# Nanobody variants against a NifX-family protein

Target, a predicted Fe-Mo cluster-binding protein of the NifX family from Eubacteriales: MANDIYRVAVASSDGIVVNSHFGRAGKFYIYQISEEEELKLIEERKVVPVCEGGNHNDEKLNENLNRLKDCDFILASRIGDGAAFAASKKGIEGFEIPGIIEESILQLLKYIKLKKLFE

Starting nanobody (VHH, 121 residues): EVQLVESGGGLVQAGGSLRLSCAASGFTFSTAPMDWYRQAPGKQRVVVASIWANGITRYSNSVKGRFTISRDNAKNTVYLQMNSLKPEDTAVYYCAAEVINVEEFSTETYWGQGTQVTVSS

Predicted structure:
């Protein structure tokens, strides 16, 4: 019956590795994943980087988070504390799990499953 | 071959302490979440504590404040320090490893054989 299904925005420059800082990413790969370990790439979603030149821009941050509002999780190589907090207020949990996208998603699935056992 | 070998169980009086160890081999230990479960006589096996690769820990409500999970990546070993033990903690304690299989896109849980902890009143 209810198999939990999640949408994950992956910050990646090449669609192979989780290699992008959330604020400098120009692209997110949107995956649908399930606790039954099914994985489907839904789309590539282009964005304007929030932190061009290393500067934080709150308006661009909010805009990018709104473009990801259909997602439950963000995977990136780095996510600044401010960005992670802003995402959490929109119901989006960010994770810093660099590596091959499929490996990082499996690590996220382990986190999700274990977290539920303690709730 | 994944192997998990628990040790450190035994008989202890209520209020006492024990430290369980789990020696791990056959997988990349440093990236795997490690768990302790327990199974009391006639009951289901339930999670007690978990420690993740990034050091985050979680505890069941029944053991919070009394038990501490830790890991030593250099020794491929996870520990459960059990303080202020109660007769209700009597159970077989199992070490578990949460291992990924990228080729099959799956997660697997591997189990040790268990170590008995008995807390007398």

The site lay mainly along the target's C-terminal helix, from Glu102 to Phe118, flanked by strand residues Glu37 to Leu39 and by the stretch from Phe95 to Ile97. In the starting design, the binder's CDR3 covered the early turns of the helix and the neighbouring strand, while CDR2 and framework residue Val47 met the later turns.

Residues are numbered sequentially along each chain, not by an antibody scheme. Each variant was built on, and compared with, the best design up to that point, called the parent sequence. All structures and binding changes were computational predictions, and none was checked by experiment.

## Asp35Gly

The Asp35Gly variant, altered in CDR1, scored below the starting sequence. Binder Asp35 had only grazed target Leu114, and the variant could not be placed reliably on the target. Glycine may have loosened the local backbone, but there were no dependable contacts to test that idea against.

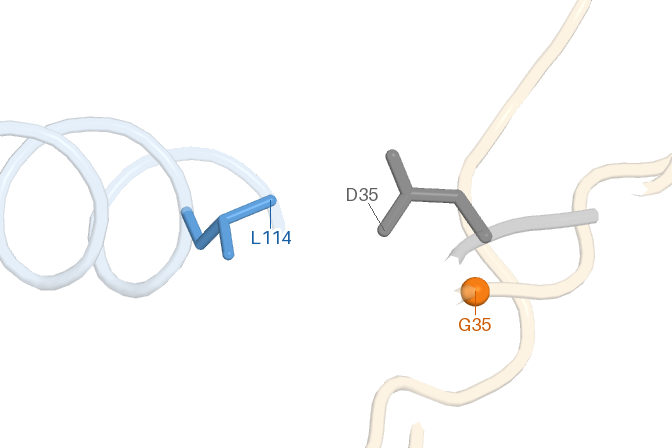
Asp35Gly beside target Leu114, with the old side chain in gray, the new one in orange and the target in blue. Here and below, any dashes link polar atoms that lie close in one sampled model; the text counts only contacts that most of the models share.

## Val99Asp

Predicted binding was reduced by Val99Asp in CDR3. The valine had made only marginal contact with target Lys110, and modelling gave no trustworthy complex for the aspartate. One possibility is that valine supported the base of the loop in a way that a charged side chain could not.

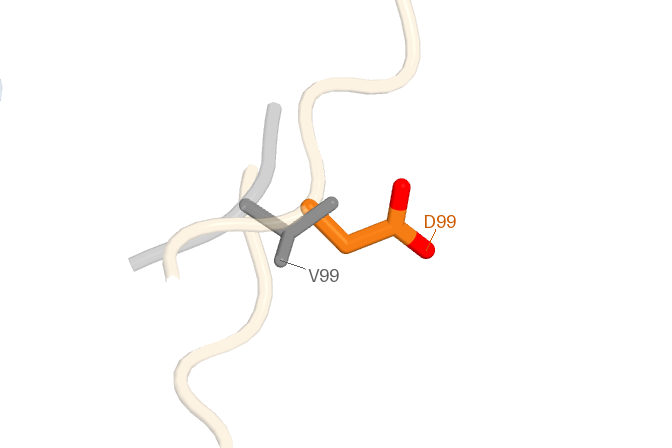
Val99Asp, with no target residue near enough to be drawn.

## Trp52Ile

With Trp52Ile in CDR2, the modelled interface improved greatly, and this variant became the parent sequence. The tryptophan had rested against target Tyr111 and Leu114, whereas the isoleucine lay against Lys110.

Its neighbours also changed partners. Binder Ser50 reached target Leu114, the backbone of binder Ala53 hydrogen-bonded to target Gln107, and binder Asn54 bonded to the backbone of target Glu96. Binder Val47 lost target Leu117. The bulky indole had probably kept CDR2 from settling against the helix.

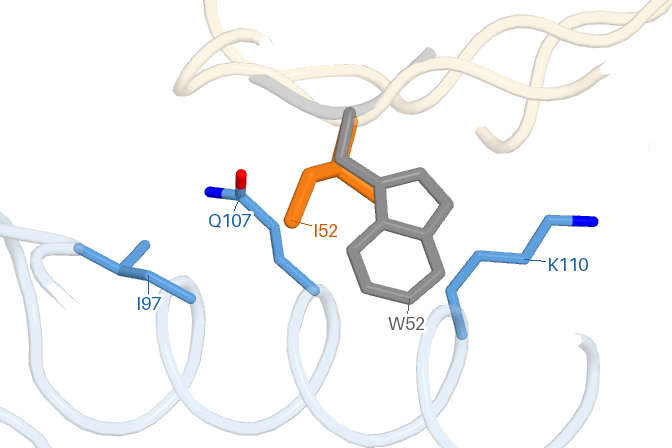
Trp52Ile near target Ile97, Gln107 and Lys110, with the old binder superimposed on the new pose.

## Asp35Val/Phe105Lys

This pair underperformed the parent sequence in silico. In the parent, binder Asp35 formed a salt bridge with target Lys110, which valine exchanged for contact with Leu114. In CDR3, Phe105 had occupied a patch formed by target Glu37, Glu38, Leu39, Glu102, Ile105, Leu106 and Leu109. Lysine kept only Glu102, with which it formed a salt bridge.

The binder also shifted, and its hydrogen bond to target Gln107 passed from Ala53 to Thr31. The new charge pair apparently did not make up for the losses, although the cost could not be divided between the substitutions.

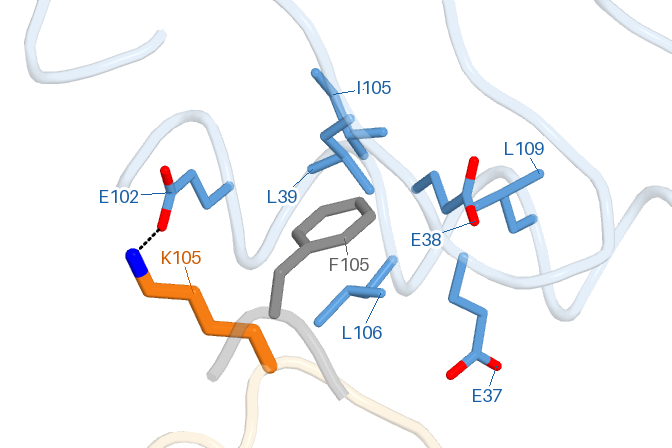
Phe105Lys among target Glu37, Leu39, Glu102, Ile105, Leu106 and Leu109.

## Arg58Tyr/Tyr59Ile

Predicted binding was essentially unchanged by these CDR2 substitutions, and the parent sequence was kept. Binder Arg58 had stretched across target Tyr111, Leu114, Lys115 and Phe118, while tyrosine there engaged only Leu114. Ile59 gave up the faint contact that Tyr59 had made with target Phe118. The contacts did not explain why the smaller footprint carried no clear penalty.

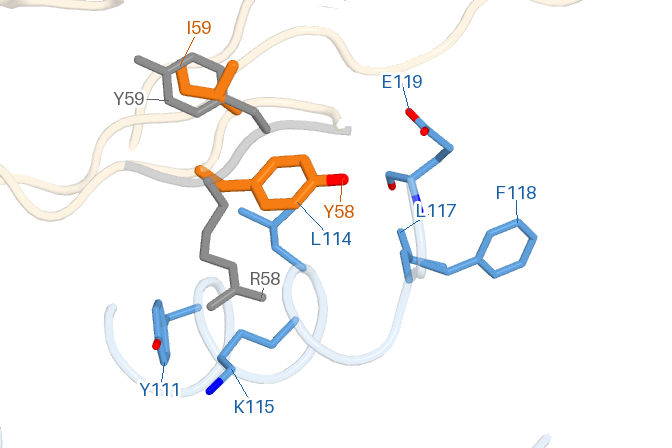
Arg58Tyr/Tyr59Ile facing target Tyr111, Leu114, Lys115 and Phe118.

## Arg58Lys/Phe105Leu

The Arg58Lys/Phe105Leu variant scored far below the parent sequence. Lys58 retained most of the arginine's partners, missing only target Lys115. Leu105, however, held only target Glu102 out of the whole phenylalanine patch, and binder Ile52 came away from target Lys110. The contacts pointed to position 105 as the larger problem, but this pair alone could not establish that.

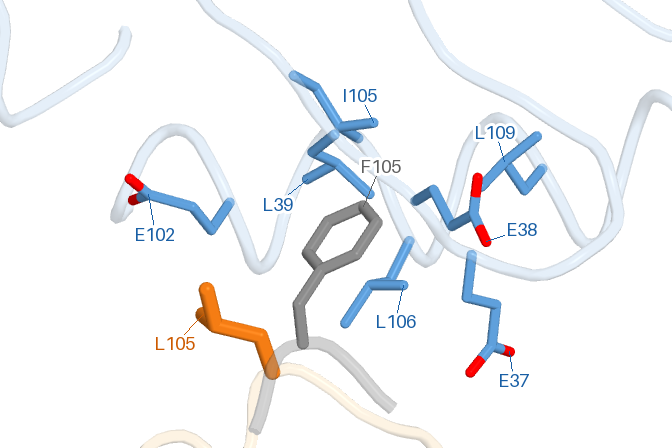
Phe105Leu with target Leu39, Glu102, Ile105, Leu106 and Leu109.

## Ile52Leu/Tyr59Phe

Ile52Leu/Tyr59Phe scored about level with the parent sequence and was not carried forward. Leu52 kept the contact with target Lys110 and added Tyr111, while Phe59 brushed target Phe118 as the tyrosine had. This suggested that position 52 accepted either mid-sized aliphatic side chain and that the hydroxyl at 59 mattered little.

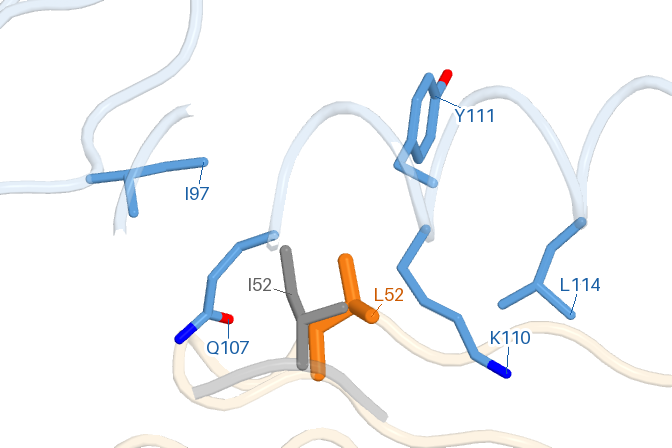
Ile52Leu beside target Ile97, Gln107, Lys110, Tyr111 and Leu114.

## Arg58Phe

Predicted binding was improved by Arg58Phe, which joined Ile52 in the parent sequence. Phenylalanine covered the same target residues as arginine: Tyr111, Leu114, Lys115 and Phe118. A nonpolar ring plausibly suited this largely hydrophobic surface better, and it removed a positive charge from beside Lys115. The gain came despite the loss of the hydrogen bonds from binder Ala53 and Asn54 to target Gln107 and Glu96.

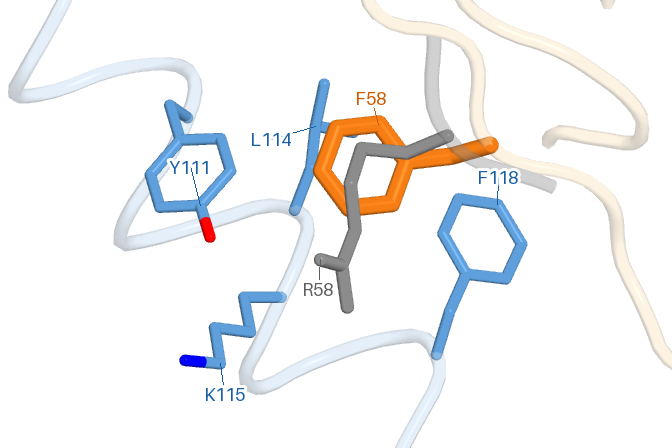
Arg58Phe against target Tyr111, Leu114, Lys115 and Phe118.

## Ser106Trp

The modelled interface deteriorated with Ser106Trp in CDR3. Both serine and tryptophan only skimmed target Glu37 and Leu106, so the large ring added no real packing. The contacts left the decline unexplained, though an effect on loop shape next to binder Phe105 was possible.

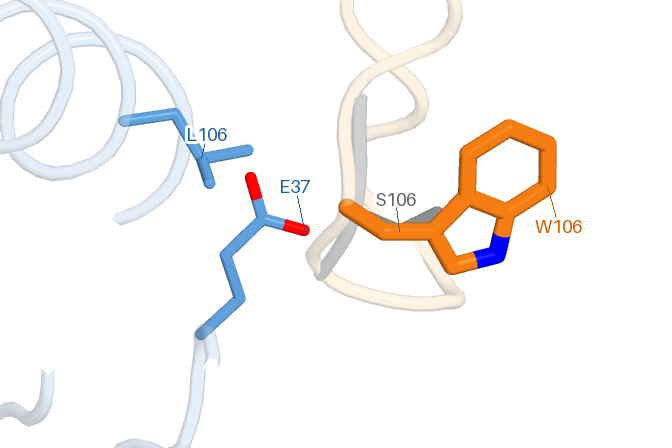
Ser106Trp near target Glu37 and Leu106.

## Phe105Leu

On its own, Phe105Leu sharply reduced predicted binding. Leucine again touched only target Glu102, giving up Glu37 to Leu39 on the strand and Ile105, Leu106 and Leu109 on the helix. This variant isolated the substitution and showed that hydrophobicity alone was insufficient in the model. The longer, flat ring was probably needed to span helix and strand.

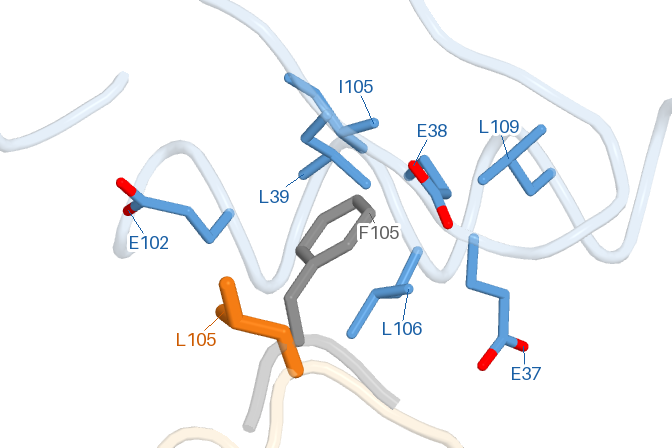
Phe105Leu amid target Glu37, Glu38, Leu39, Glu102, Ile105, Leu106 and Leu109.

## Phe58Tyr

Phe58Tyr scored below the parent sequence. Tyrosine stayed on target Leu114 and Phe118 but lost Tyr111 and Lys115, while the hydrogen bonds from binder Ala53 and Asn54 returned. The added hydroxyl may have been awkward to bury, moving the ring to a less favorable position for which those bonds did not compensate.

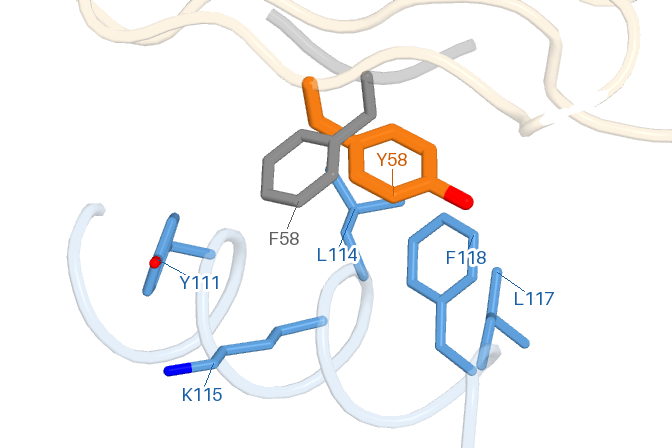
Phe58Tyr with target Tyr111, Leu114, Lys115, Leu117 and Phe118.

## Asp35Asn/Phe105Thr

In silico, this variant underperformed the parent sequence by a wide margin. Neutral Asn35 lost the salt bridge to target Lys110 and merely grazed Leu114. The small, polar Thr105 reached only target Leu39. A charge pair and the aromatic packing disappeared together, so either or both could have caused the drop.

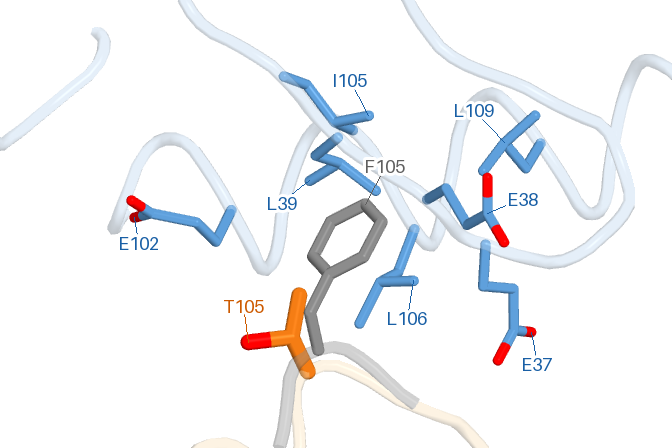
Phe105Thr beside target Glu37, Leu39, Glu102, Ile105, Leu106 and Leu109.

## Ser106Gly

Ser106Gly reduced predicted binding. Glycine kept the same glancing contacts with target Glu37 and Leu106, so these offered no explanation. Since both removing and enlarging the side chain were unfavorable, serine may have helped maintain the conformation of CDR3.

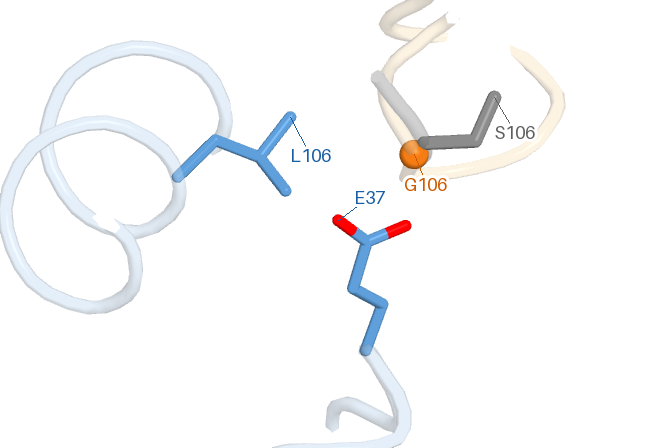
Ser106Gly next to target Glu37 and Leu106.

## Ala53Phe/Phe58Leu

Ala53Phe/Phe58Leu outperformed the parent sequence in silico, and both substitutions were carried forward alongside Ile52. Binder Ala53 had scarcely reached target Gln107, whereas Phe53 nestled among Phe95, Ile97, Gln107 and Tyr111. Leu58 kept target Leu114 and Phe118 but released Tyr111 and Lys115. Binder Asn54 regained its bond to the backbone of target Glu96, and binder Ile56 lost target Tyr111.

The new ring, bridging the helix and the segment before it, was a plausible source of the gain, but neither substitution was tested alone.

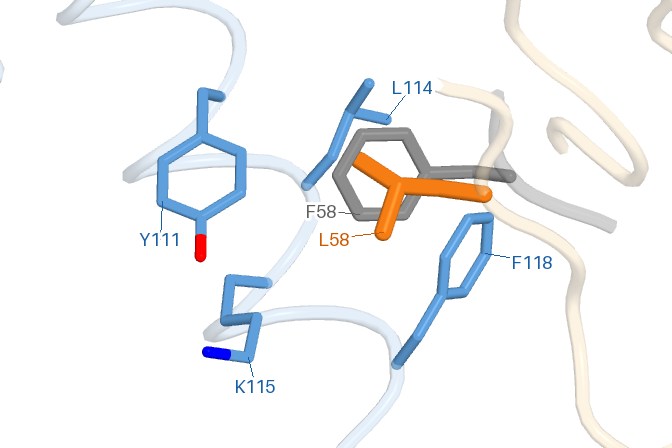
Phe58Leu facing target Tyr111, Leu114, Lys115 and Phe118.

## Ser50Glu

With Ser50Glu in CDR2, the modelled interface deteriorated severely. Serine had sat against target Leu114. Glutamate touched Lys110 as well, but formed no salt bridge with it. Binder Phe53 lost target Phe95, Gln107 and Tyr111, while binder Thr31, Pro33 and Val47 picked up contacts along the helix. The longer, charged side chain probably did not fit without unseating CDR2.

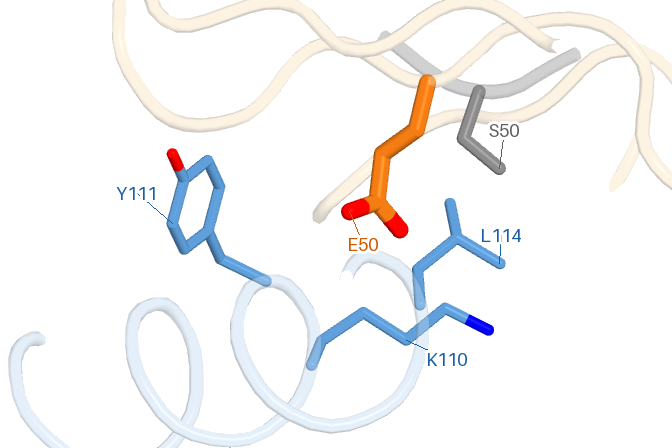
Ser50Glu near target Lys110, Tyr111 and Leu114.

## Ile52Trp/Ser106Tyr

This combination scored far below the parent sequence. Binder Ile52, which by now lay against target Tyr111, gave way to a tryptophan touching Lys110, Tyr111 and Leu114. However, binder Pro33 and Asp35 both lost their hold on target Lys110, and binder Ser50 moved from target Leu114 to Phe118. Tyr106 remained at the fringe of target Glu37 and Leu106.

Both substitutions may have contributed. The changes around position 52 agreed with the Trp52Ile result: a large residue can make more contacts itself while disrupting those of its neighbours.

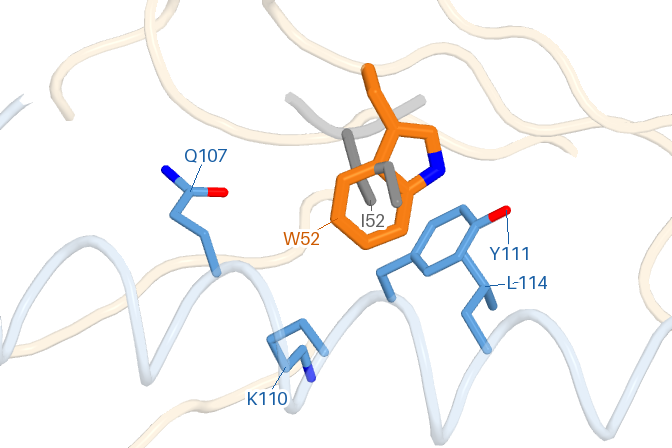
Ile52Trp among target Gln107, Lys110, Tyr111 and Leu114.

## Tyr59Phe

Tyr59Phe left predicted binding about the same, and the parent sequence retained tyrosine. Either ring made only light contact with target Phe118, consistent with a peripheral position whose hydroxyl contributed little.

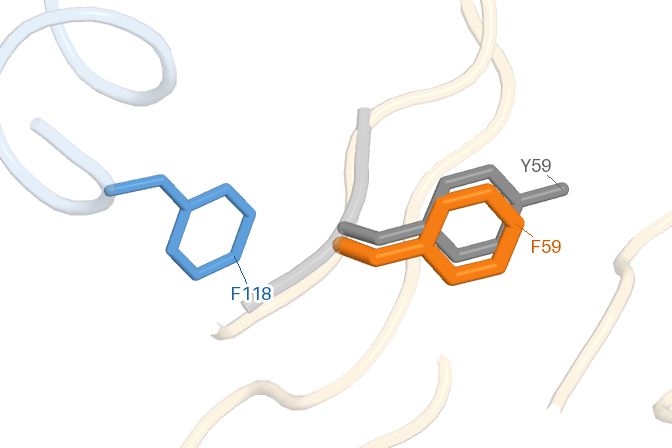
Tyr59Phe beside target Phe118.

## Ser50Met/Tyr59Val

Predicted binding was reduced for Ser50Met/Tyr59Val. Methionine added target Tyr111 to the serine's contact with Leu114, and Val59 stayed at the edge of target Phe118. Binder Asp35 lost its salt bridge to target Lys110, and binder Phe53 withdrew from target Phe95 and Gln107, although binder Thr31, Pro33 and Val47 gained contacts.

The resemblance to Ser50Glu suggested that size at position 50 was a problem even without charge, but a contribution from Val59 could not be excluded.

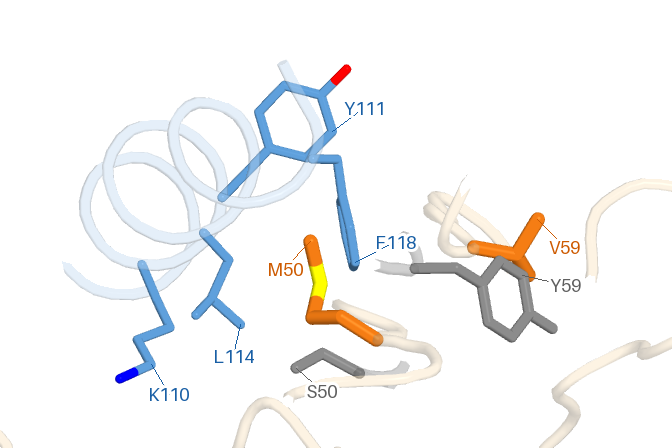
Ser50Met/Tyr59Val with target Lys110, Tyr111, Leu114 and Phe118.

## Leu58Phe/Glu98Arg

Leu58Phe/Glu98Arg strongly underperformed the parent sequence in silico. Phe58 recovered target Tyr111 and Lys115 in addition to Leu114 and Phe118. In CDR3, Glu98 had formed a salt bridge with target Lys110, and arginine remained against that lysine with a like charge. Binder Phe105 also lost target Ile105.

Because phenylalanine at 58 had served well earlier, the charge reversal was the likelier cause, although it was not isolated.

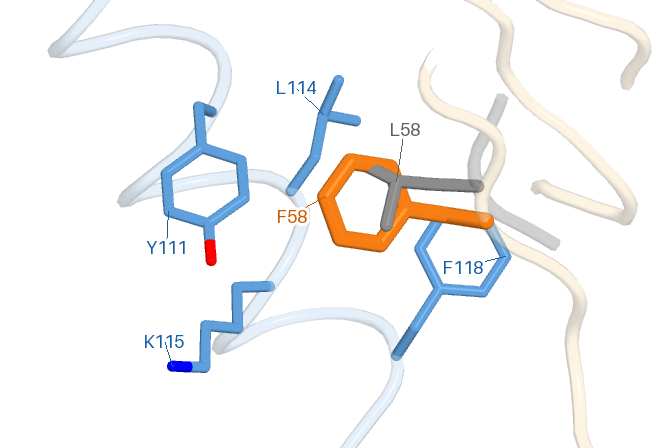
Leu58Phe against target Tyr111, Leu114, Lys115 and Phe118.

## Trp52Ile/Ala53Phe/Arg58Leu

The best design of the series was the one produced by the Ala53Phe/Phe58Leu variant. It differed from the start by Trp52Ile/Ala53Phe/Arg58Leu, all in CDR2, scored far above the starting sequence and had a confidently predicted interface.

Final sequence: EVQLVESGGGLVQAGGSLRLSCAASGFTFSTAPMDWYRQAPGKQRVVVASIIFNGITLYSNSVKGRFTISRDNAKNTVYLQMNSLKPEDTAVYYCAAEVINVEEFSTETYWGQGTQVTVSS

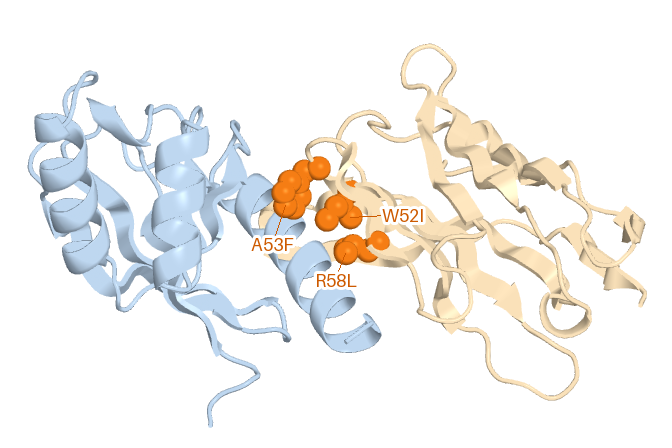
The final complex, with the target in pale blue, the binder in pale orange and the side chains of Trp52Ile/Ala53Phe/Arg58Leu as orange spheres.

## What the predictions favored

The predictions favored hydrophobic packing at both ends of the target helix, with charge pairing between them. Binder position 105 did best as phenylalanine, spanning target Leu39, Ile105, Leu106 and Leu109. Near the middle, acidic residues at binder positions 35 and 98 paired with target Lys110. Every variant that replaced either scored lower, though most carried a second substitution. Binder Thr31, Asn54 and Thr107 supplied hydrogen bonds to target Glu103, Glu96 and Glu37, respectively, but were never varied.

In CDR2, the preferred pattern was a small serine at 50, a mid-sized aliphatic residue at 52, and a nonpolar residue at 58 over target Leu114 and Phe118. The best combination paired Leu58 with Phe53, whose ring reached target Phe95, Ile97 and Tyr111. Binder position 59 appeared comparatively tolerant.

The models argued against tryptophan at binder position 52, long side chains at 50, tyrosine in place of phenylalanine at 58, loss of the ring at 105 and, probably, a positive charge facing target Lys110. They also favored keeping binder Val99 and Ser106, where the substitutions tried were unfavorable even though these residues hardly met the target.